Biochemist: The target is primosomal replication protein N from Betaproteobacteria.

Target sequence: MDTNRLTLTGVVAELEALRYTPAGVPLVGLRIRHESQQIEAGAARRVNVEMAAVAIGEMAQRISALPSGSRISVEGFLARKSQQSYQIVLHICSLKTV

Starting binder: SNGGEENEENARFLVSVLRKKEYERFRAFIDGNLPELAKAVRRGSSVARREVRDMIALIEEVLKYAPGEMRRFLEERLAIARELERMTQ

Predicted complex (target, then binder):
């Protein structure tokens, strides 16, 4: 079985409204802003990235309740935003505030 | 469904509402979502204006075809959504 797991720590930015699909599933989108220093090939590198993320169900309700600017650690999997998009979205499966 | 396929699900829903006259499903959808938009507007969400404009467009599309009482319901909800839009300016 192939793995697809990403962990990321960052600050909540651009939190969308909680919404419900026609089937009644809660859904929320957000952007997570990450800054760090990483070691790559033995050298230090400053990293800045803003990751698009989405949550559904109970996780969406938890995410939607976060204050803007919250610092969080998330784990989830990557997928395309839609089958017709090259944009990548992190689907959040677990959440910790830090 | 997942967030990457939300637009396709909403499009099929709109088509179903209009073709099958499923206006009570649309009423429930609007009343489930509009309060959440209002919360986002009040907290100053940076993306709320776009989200409100999307809701207005959806209501207006269904309003073109809605009968009697559903028309009045949608007009009332549209007025709420337009007030929310003004609050984002």
């Amino acid at each position: 079985m192939d793995t697809n797991r990403l962990t990321l720590t960052g600050v909540v930015a651009e939190l969308e409204a909680l919404r419900y699909t026609p089937a009644g599933v809660p859904l929320v989108g957000l952007r997570i802003r990450h800054e760090s220093q990483q070691i790559e090939a033995g050298a230090a590198r400053r990293v800045n990235v803003e990751m698009a993320a989405v949550a559904i169900g109970e996780m969406a309700q938890r995410i939607s309740a976060l204050p803007s600017g919250s610092r969080i650690s998330v784990e989830g999997f990557l997928a395309r935003k839609s089958q017709q998009s090259y944009q990548i979205v992190l689907h959040i499966c677990s959440l910790k505030t830090v | 469904s997942n967030g990457g396929e939300e637009n396709e699900e909403n499009a099929r829903f709109l088509v179903s509402v209009l073709r099958k006259k499923e206006y009570e499903r649309f009423r429930a959808f609007i009343d489930g979502n509009l309060p959440e938009l209002a919360k986002a507007v009040r907290r100053g969400s940076s993306v709320a204006r776009r989200e409100v404009r999307d809701m207005i467009a959806l209501i207006e599309e269904v309003l073109k075809y809605a009968p009697g009482e559903m028309r009045r319901f949608l007009e009332e909800r549209l007025a709420i959504a337009r007030e929310l839009e003004r609050m984002t300016q």

Structural biologist: All the structures and binding effects here come from computer prediction, not from laboratory measurement.

Biochemist: The first mutant changes the binder with N2→V and F13→H. How does it stack up against the start, our working design?

Structural biologist: Far behind in the prediction, so neither edit stays. Loop residue N2 has no steady target contact, while F13, in helix 1, packs against target P22. Histidine may be too polar a partner for proline, but the mutant has no reliable pose to check.

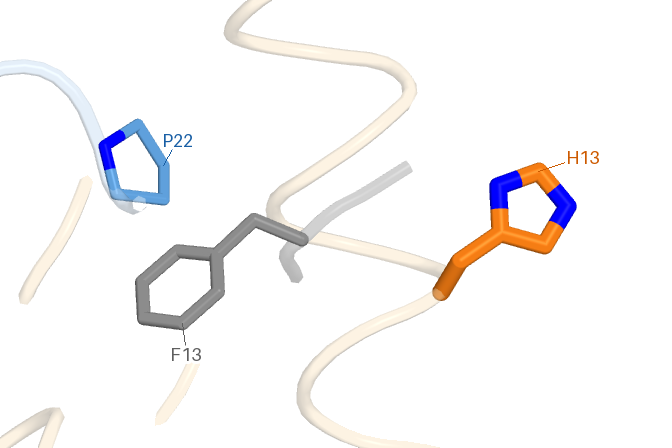
F13→H by target P22, overlaid on the earlier pose, with the old side chain gray, the new one orange and target residues blue. In every panel, a dashed line is a polar contact in that particular model; a bond that most other predictions lack is treated as absent in the text.

Biochemist: Is a mutant with N33→R and E36→F, both in helix 2, stronger or weaker?

Structural biologist: Predicted to be much weaker. N33 lies against target R19 and Y20 and hydrogen-bonds to the Y20 backbone, while E36 rests on target L18. The mutant cannot be placed confidently; arginine may be too long to replace that asparagine.

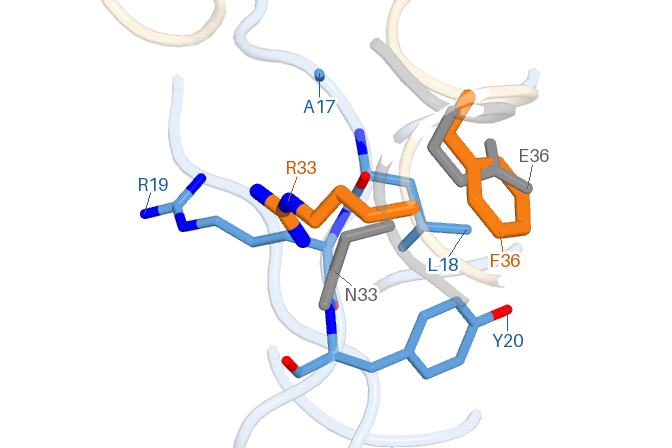
N33→R and E36→F on the earlier pose, with target L18, R19 and Y20.

Biochemist: Gain, loss or no change from G3→S with G32→P?

Structural biologist: A predicted gain, making this the working design. Position 3 only grazes target K81 either way. In helix 2, proline packs against target Y20, which glycine only brushed, and proline rings generally sit well on aromatic ones. Binder E5 and R43 also gain hydrogen bonds to the backbone of target K81 and L15, respectively. Neither edit can take sole credit.

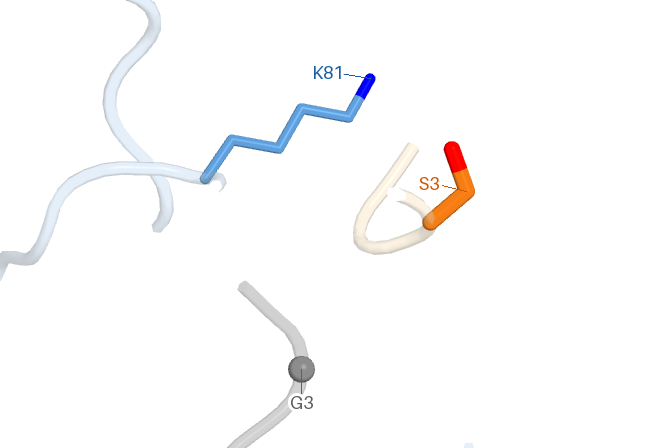
G3→S near target K81, with the old binder laid onto the new pose.

Biochemist: Where do F29→P and A40→L in helix 2 leave us?

Structural biologist: Far behind, by the prediction. F29 covers target T21 and P22, whereas proline merely grazes target Y20 and may distort the helix. Leucine keeps alanine's contact with target A17 and adds E16, but the binder shifts, and its N33 no longer packs on target Y20.

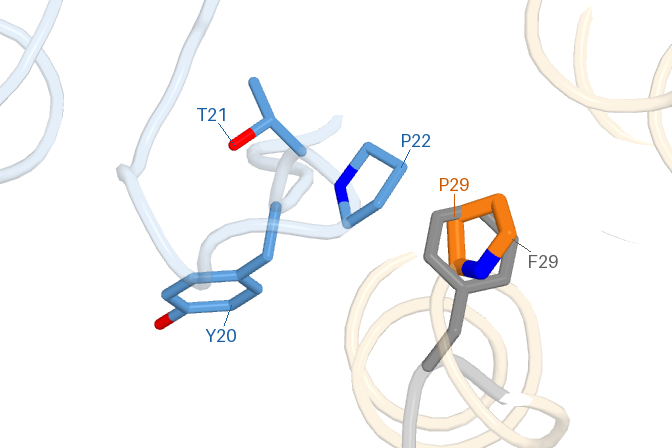
F29→P with target Y20, T21 and P22.

Biochemist: Stronger or weaker with E9→K and L37→H?

Structural biologist: Much weaker, as modelled, with no dependable pose. E9 in helix 1 leans on target P22, and L37 in helix 2 only skims target A17. The leucine might matter more to the binder's own packing, but the contacts don't settle it.

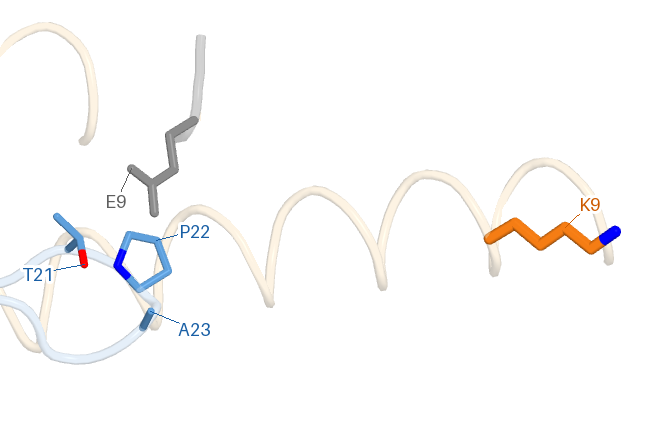
E9→K on the earlier pose, near target T21, P22 and A23.

Biochemist: Do L37→V and E51→F bring a gain or a loss?

Structural biologist: A large predicted loss, and the placement is uncertain. Valine shortens a side chain that hardly reaches the target. E51, in helix 3, packs against target E16 and A17, hydrogen-bonds to the A17 backbone and forms a salt bridge with target R19. Phenylalanine can make neither polar interaction, which may contribute.

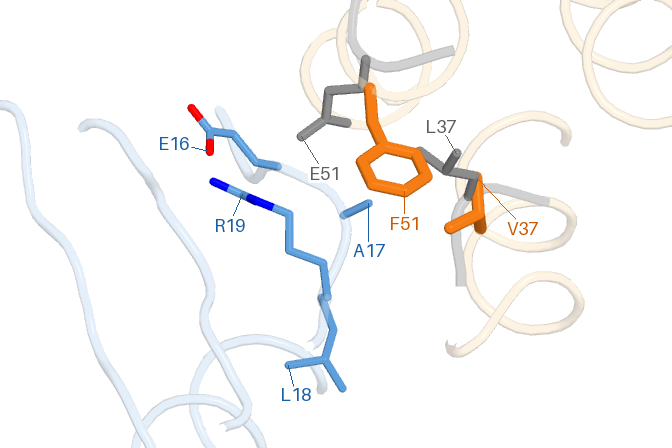
E51→F and L37→V on the earlier pose, beside target E16 through R19.

Biochemist: How does the mutant with E8→D and F13→L in helix 1 compare?

Structural biologist: It is predicted to trail badly. E8 only brushes target S82 and Q84, and aspartate brushes just Q84. Leucine loses phenylalanine's contact with target P22, so hydrophobicity alone may not suffice there. The backbone hydrogen bonds to target K81 and L15 from binder E5 and R43 also go.

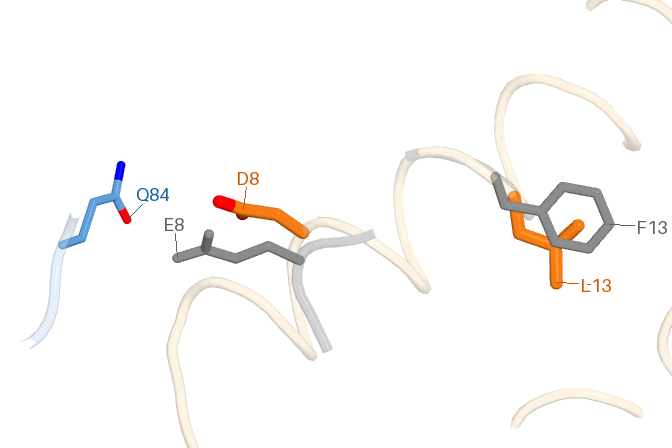
F13→L and E8→D with target Q84, the old binder laid onto the new pose.

Biochemist: Is binding stronger or weaker with L37→D and R43→F?

Structural biologist: Expected to be far weaker, with no convincing pose. R43, in helix 2, hydrogen-bonds to the backbone of target L15 and E16, which a phenyl ring cannot do. Aspartate also puts a charge where a hydrophobic leucine sat. Either could be responsible.

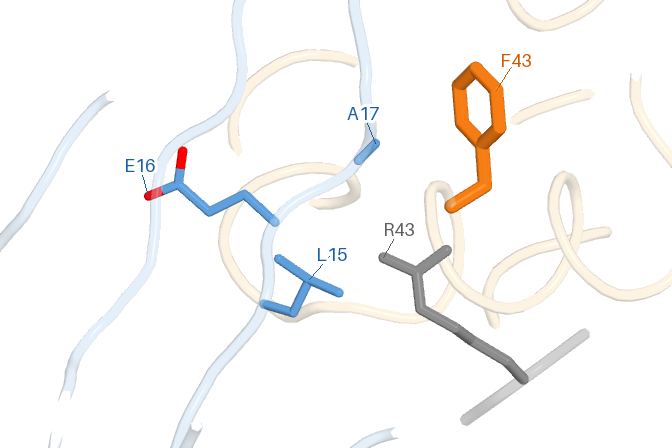
R43→F on the earlier pose, beside target L15, E16 and A17.

Biochemist: Gain or loss from E6→L and E51→Q?

Structural biologist: A large computed loss. E6, in helix 1, packs against target R19 and L27 and pairs with R19's charge; leucine only just reaches R19. Glutamine at 51 keeps the packing and the hydrogen bond to target A17, but gives up its salt bridge too. Leaving R19 without either acidic partner is a plausible cause.

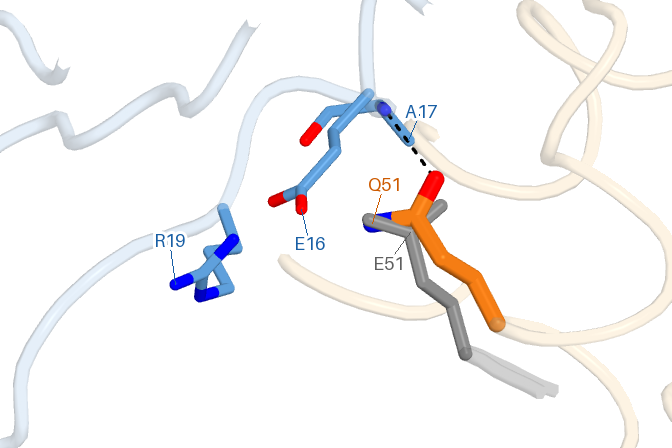
E51→Q with target E16, A17 and R19.

Biochemist: How do E9→R and R43→M fare against the working design?

Structural biologist: They fall far behind in the prediction. Arginine at 9 leaves target P22 and only grazes target S82. Methionine cannot replace R43's hydrogen bonds and makes no lasting target contact. Binder S45 also loses its bond to target L15, suggesting that this end of the interface loosens.

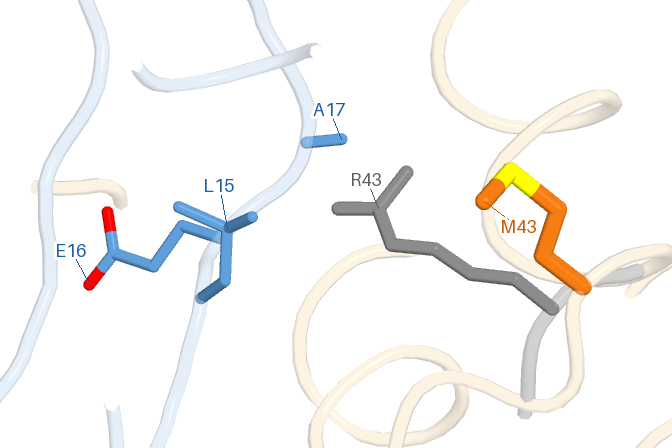
R43→M near target L15, E16 and A17.

Biochemist: Stronger or weaker with N2→Q and V47→R?

Structural biologist: Much weaker, the prediction says. In the working design, N2 hydrogen-bonds to target R19 and packs against target V54; the longer glutamine scarcely meets R19. In helix 3, arginine keeps valine's packing on target E16 and adds salt bridges to target E14 and E16. Those apparently cannot offset the losses, which include binder N33's packing on R19.

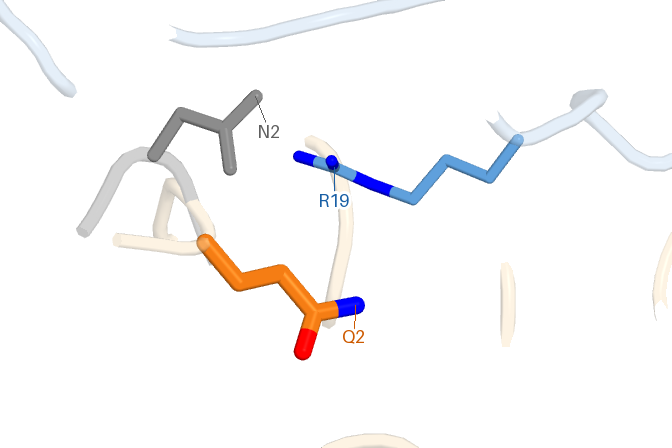
N2→Q by target R19, with the old binder laid onto the new pose.

Biochemist: Is it a gain or a loss with N2→Y and N33→D?

Structural biologist: A large predicted loss, without a trustworthy pose. Tyrosine is far bulkier than the asparagine beside target R19. Aspartate keeps N33's shape but cannot donate a side-chain hydrogen bond, which the target Y20 backbone may need.

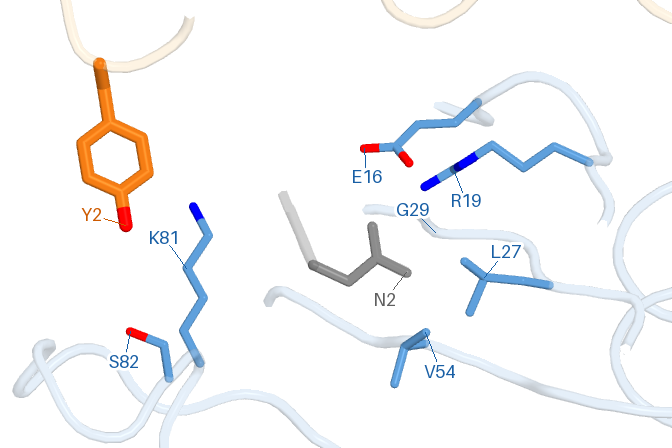
N2→Y on the earlier pose, among target residues including R19, L27 and V54.

Biochemist: How does a mutant with S1→E, S3→W and E6→D stack up?

Structural biologist: Far behind, as modelled. Glutamate at the binder's tip loses serine's hydrogen bonds to target E16 and K81. Tryptophan finds new packing on target T21, V25 and I56. Aspartate keeps the salt bridge to target R19 but loses E6's packing, and binder E51 loses its own bridge. New hydrophobic contact evidently doesn't guarantee improvement.

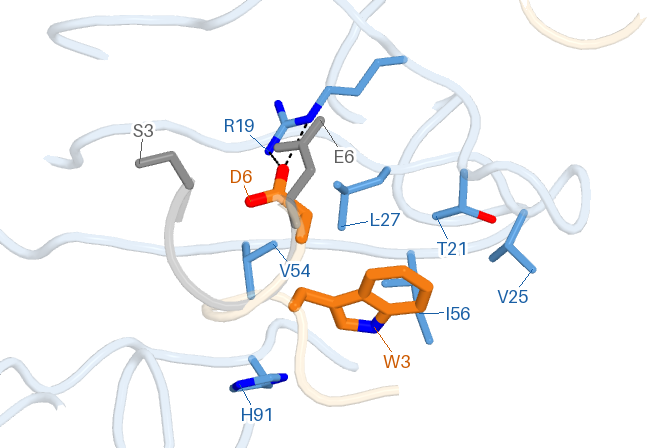
S3→W and E6→D near target R19, T21, V25 and I56, with the old binder laid onto the new pose.

Biochemist: Do E5→D, F13→M and N33→V strengthen or weaken binding?

Structural biologist: They are predicted to weaken it greatly, and no pose is credible. E5, in helix 1, bonds backbone to backbone with target K81 and packs against target S82. Methionine removes the aromatic ring from target P22, and valine has no polar group for target Y20's backbone. The blame can't be divided.

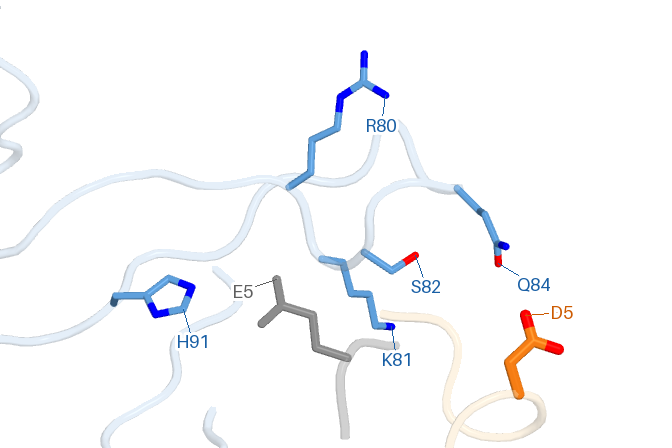
E5→D on the earlier pose, near target K81, S82 and Q84.

Biochemist: Gain or loss from N33→Y and A40→W?

Structural biologist: A large loss in the prediction, with the binder's position unresolved. Both put big rings where small helix 2 side chains meet the target, N33 at R19 and Y20, and A40 at A17. Crowding is a reasonable guess.

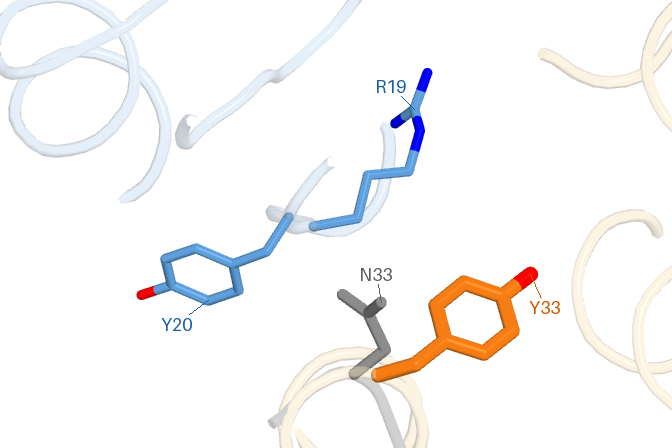
N33→Y on the earlier pose, beside target R19 and Y20.

Biochemist: Where does a mutant with E36→S and E51→R stand?

Structural biologist: A long way behind, by the prediction. Serine trades packing on target L18 for a hydrogen bond to its backbone and contact with target R19. Arginine pairs with target E16, but now sits near R19's like charge, perhaps just relocating the repulsion. Binder A40 and R43 also lose contacts with target A17 and E16.

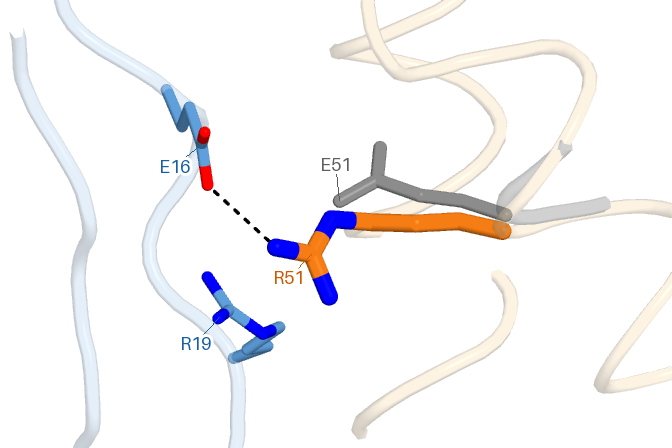
E51→R with target E16 and R19, the old binder laid onto the new pose.

Biochemist: Stronger or weaker with V47→H and E51→K?

Structural biologist: Predicted to be much weaker, with no settled pose. Histidine replaces the compact valine against target E16. Lysine might suit E16, but, like arginine, it would bring a positive charge near target R19.

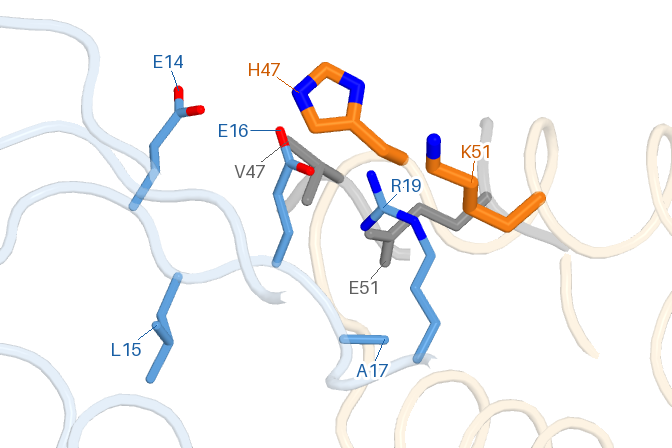
E51→K and V47→H near target E14, E16, A17 and R19.

Biochemist: Gain, loss or no change from P35→A with E51→Q?

Structural biologist: A predicted gain, and this becomes the working design. Position 35 has no steady target contact either way, though alanine generally suits a helix better. Glutamine retains the packing on target E16 and A17 and the A17 hydrogen bond, shedding both the E16 repulsion and the R19 bridge. Unlike the earlier glutamine mutant, this one keeps E6. Binder E36 gains packing on target Y20, while E5's bond to target K81 and the packing of E6 on target R19 and E9 on target P22 disappear.

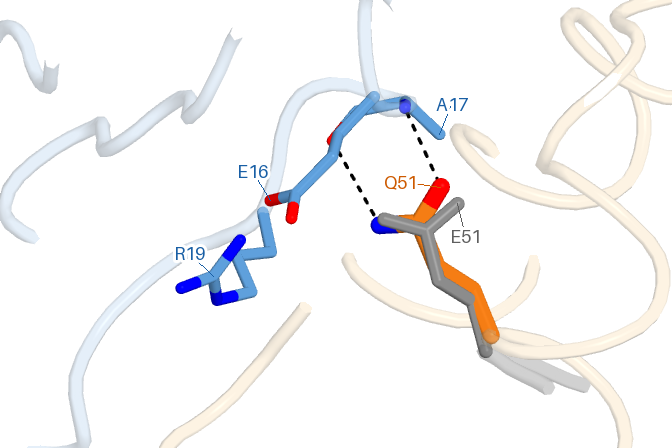
E51→Q beside target E16, A17 and R19.

Biochemist: How does a mutant with V17→A, F26→A and Q51→E in the binder compare with that?

Structural biologist: It comes out ahead in the prediction, so these edits stay. Positions 17 and 26, in helices 1 and 2, make no steady target contact before or after. Glutamate keeps glutamine's contacts and again sits near target E16's like charge, without regaining the R19 bridge. Binder E6 recovers its packing on target R19. The contacts explain little here, and the alanines may act indirectly.

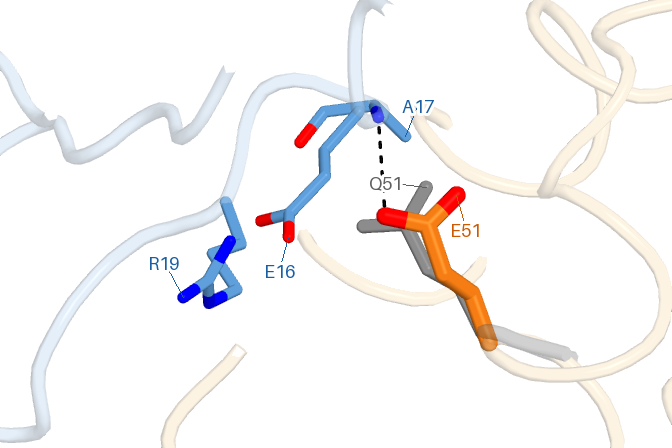
Q51→E beside target E16, A17 and R19.

Biochemist: Which design is best overall?

Structural biologist: That one, which has a confidently modelled interface and is predicted to bind far better than the start. It carries G3→S, V17→A, F26→A, G32→P and P35→A, with glutamate back at 51.

Final binder: SNSGEENEENARFLVSALRKKEYERARAFIDPNLAELAKAVRRGSSVARREVRDMIALIEEVLKYAPGEMRRFLEERLAIARELERMTQ

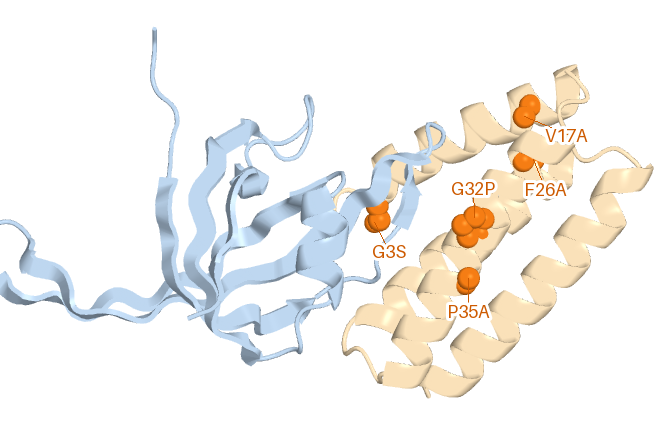
The whole final complex, with the target pale blue, the binder pale orange and side chains that differ from the start as orange spheres.

Biochemist: What does this target want from a binder?

Structural biologist: The predictions favor a close fit along target E14 through P22, with lesser contact at target K81 and S82. On the binder, that means aromatic F13 and F29 against target P22, P32 and E36 against target Y20, and a small amide, N33, bonding to the Y20 backbone. E6 supplies the charge partner for target R19, and compact A40 and V47 fit against target A17 and E16, respectively. Position 51 takes glutamate or glutamine, either of which bonds to the target A17 backbone.

They disfavor replacing those phenylalanines or N33, adding bulk at 40 or 47, and putting a positive charge at 51. Mutants that change L37 or R43 also fare badly, although neither residue is among the final design's main contacts. Since every mutant combines edits, these preferences are inferences rather than isolated effects.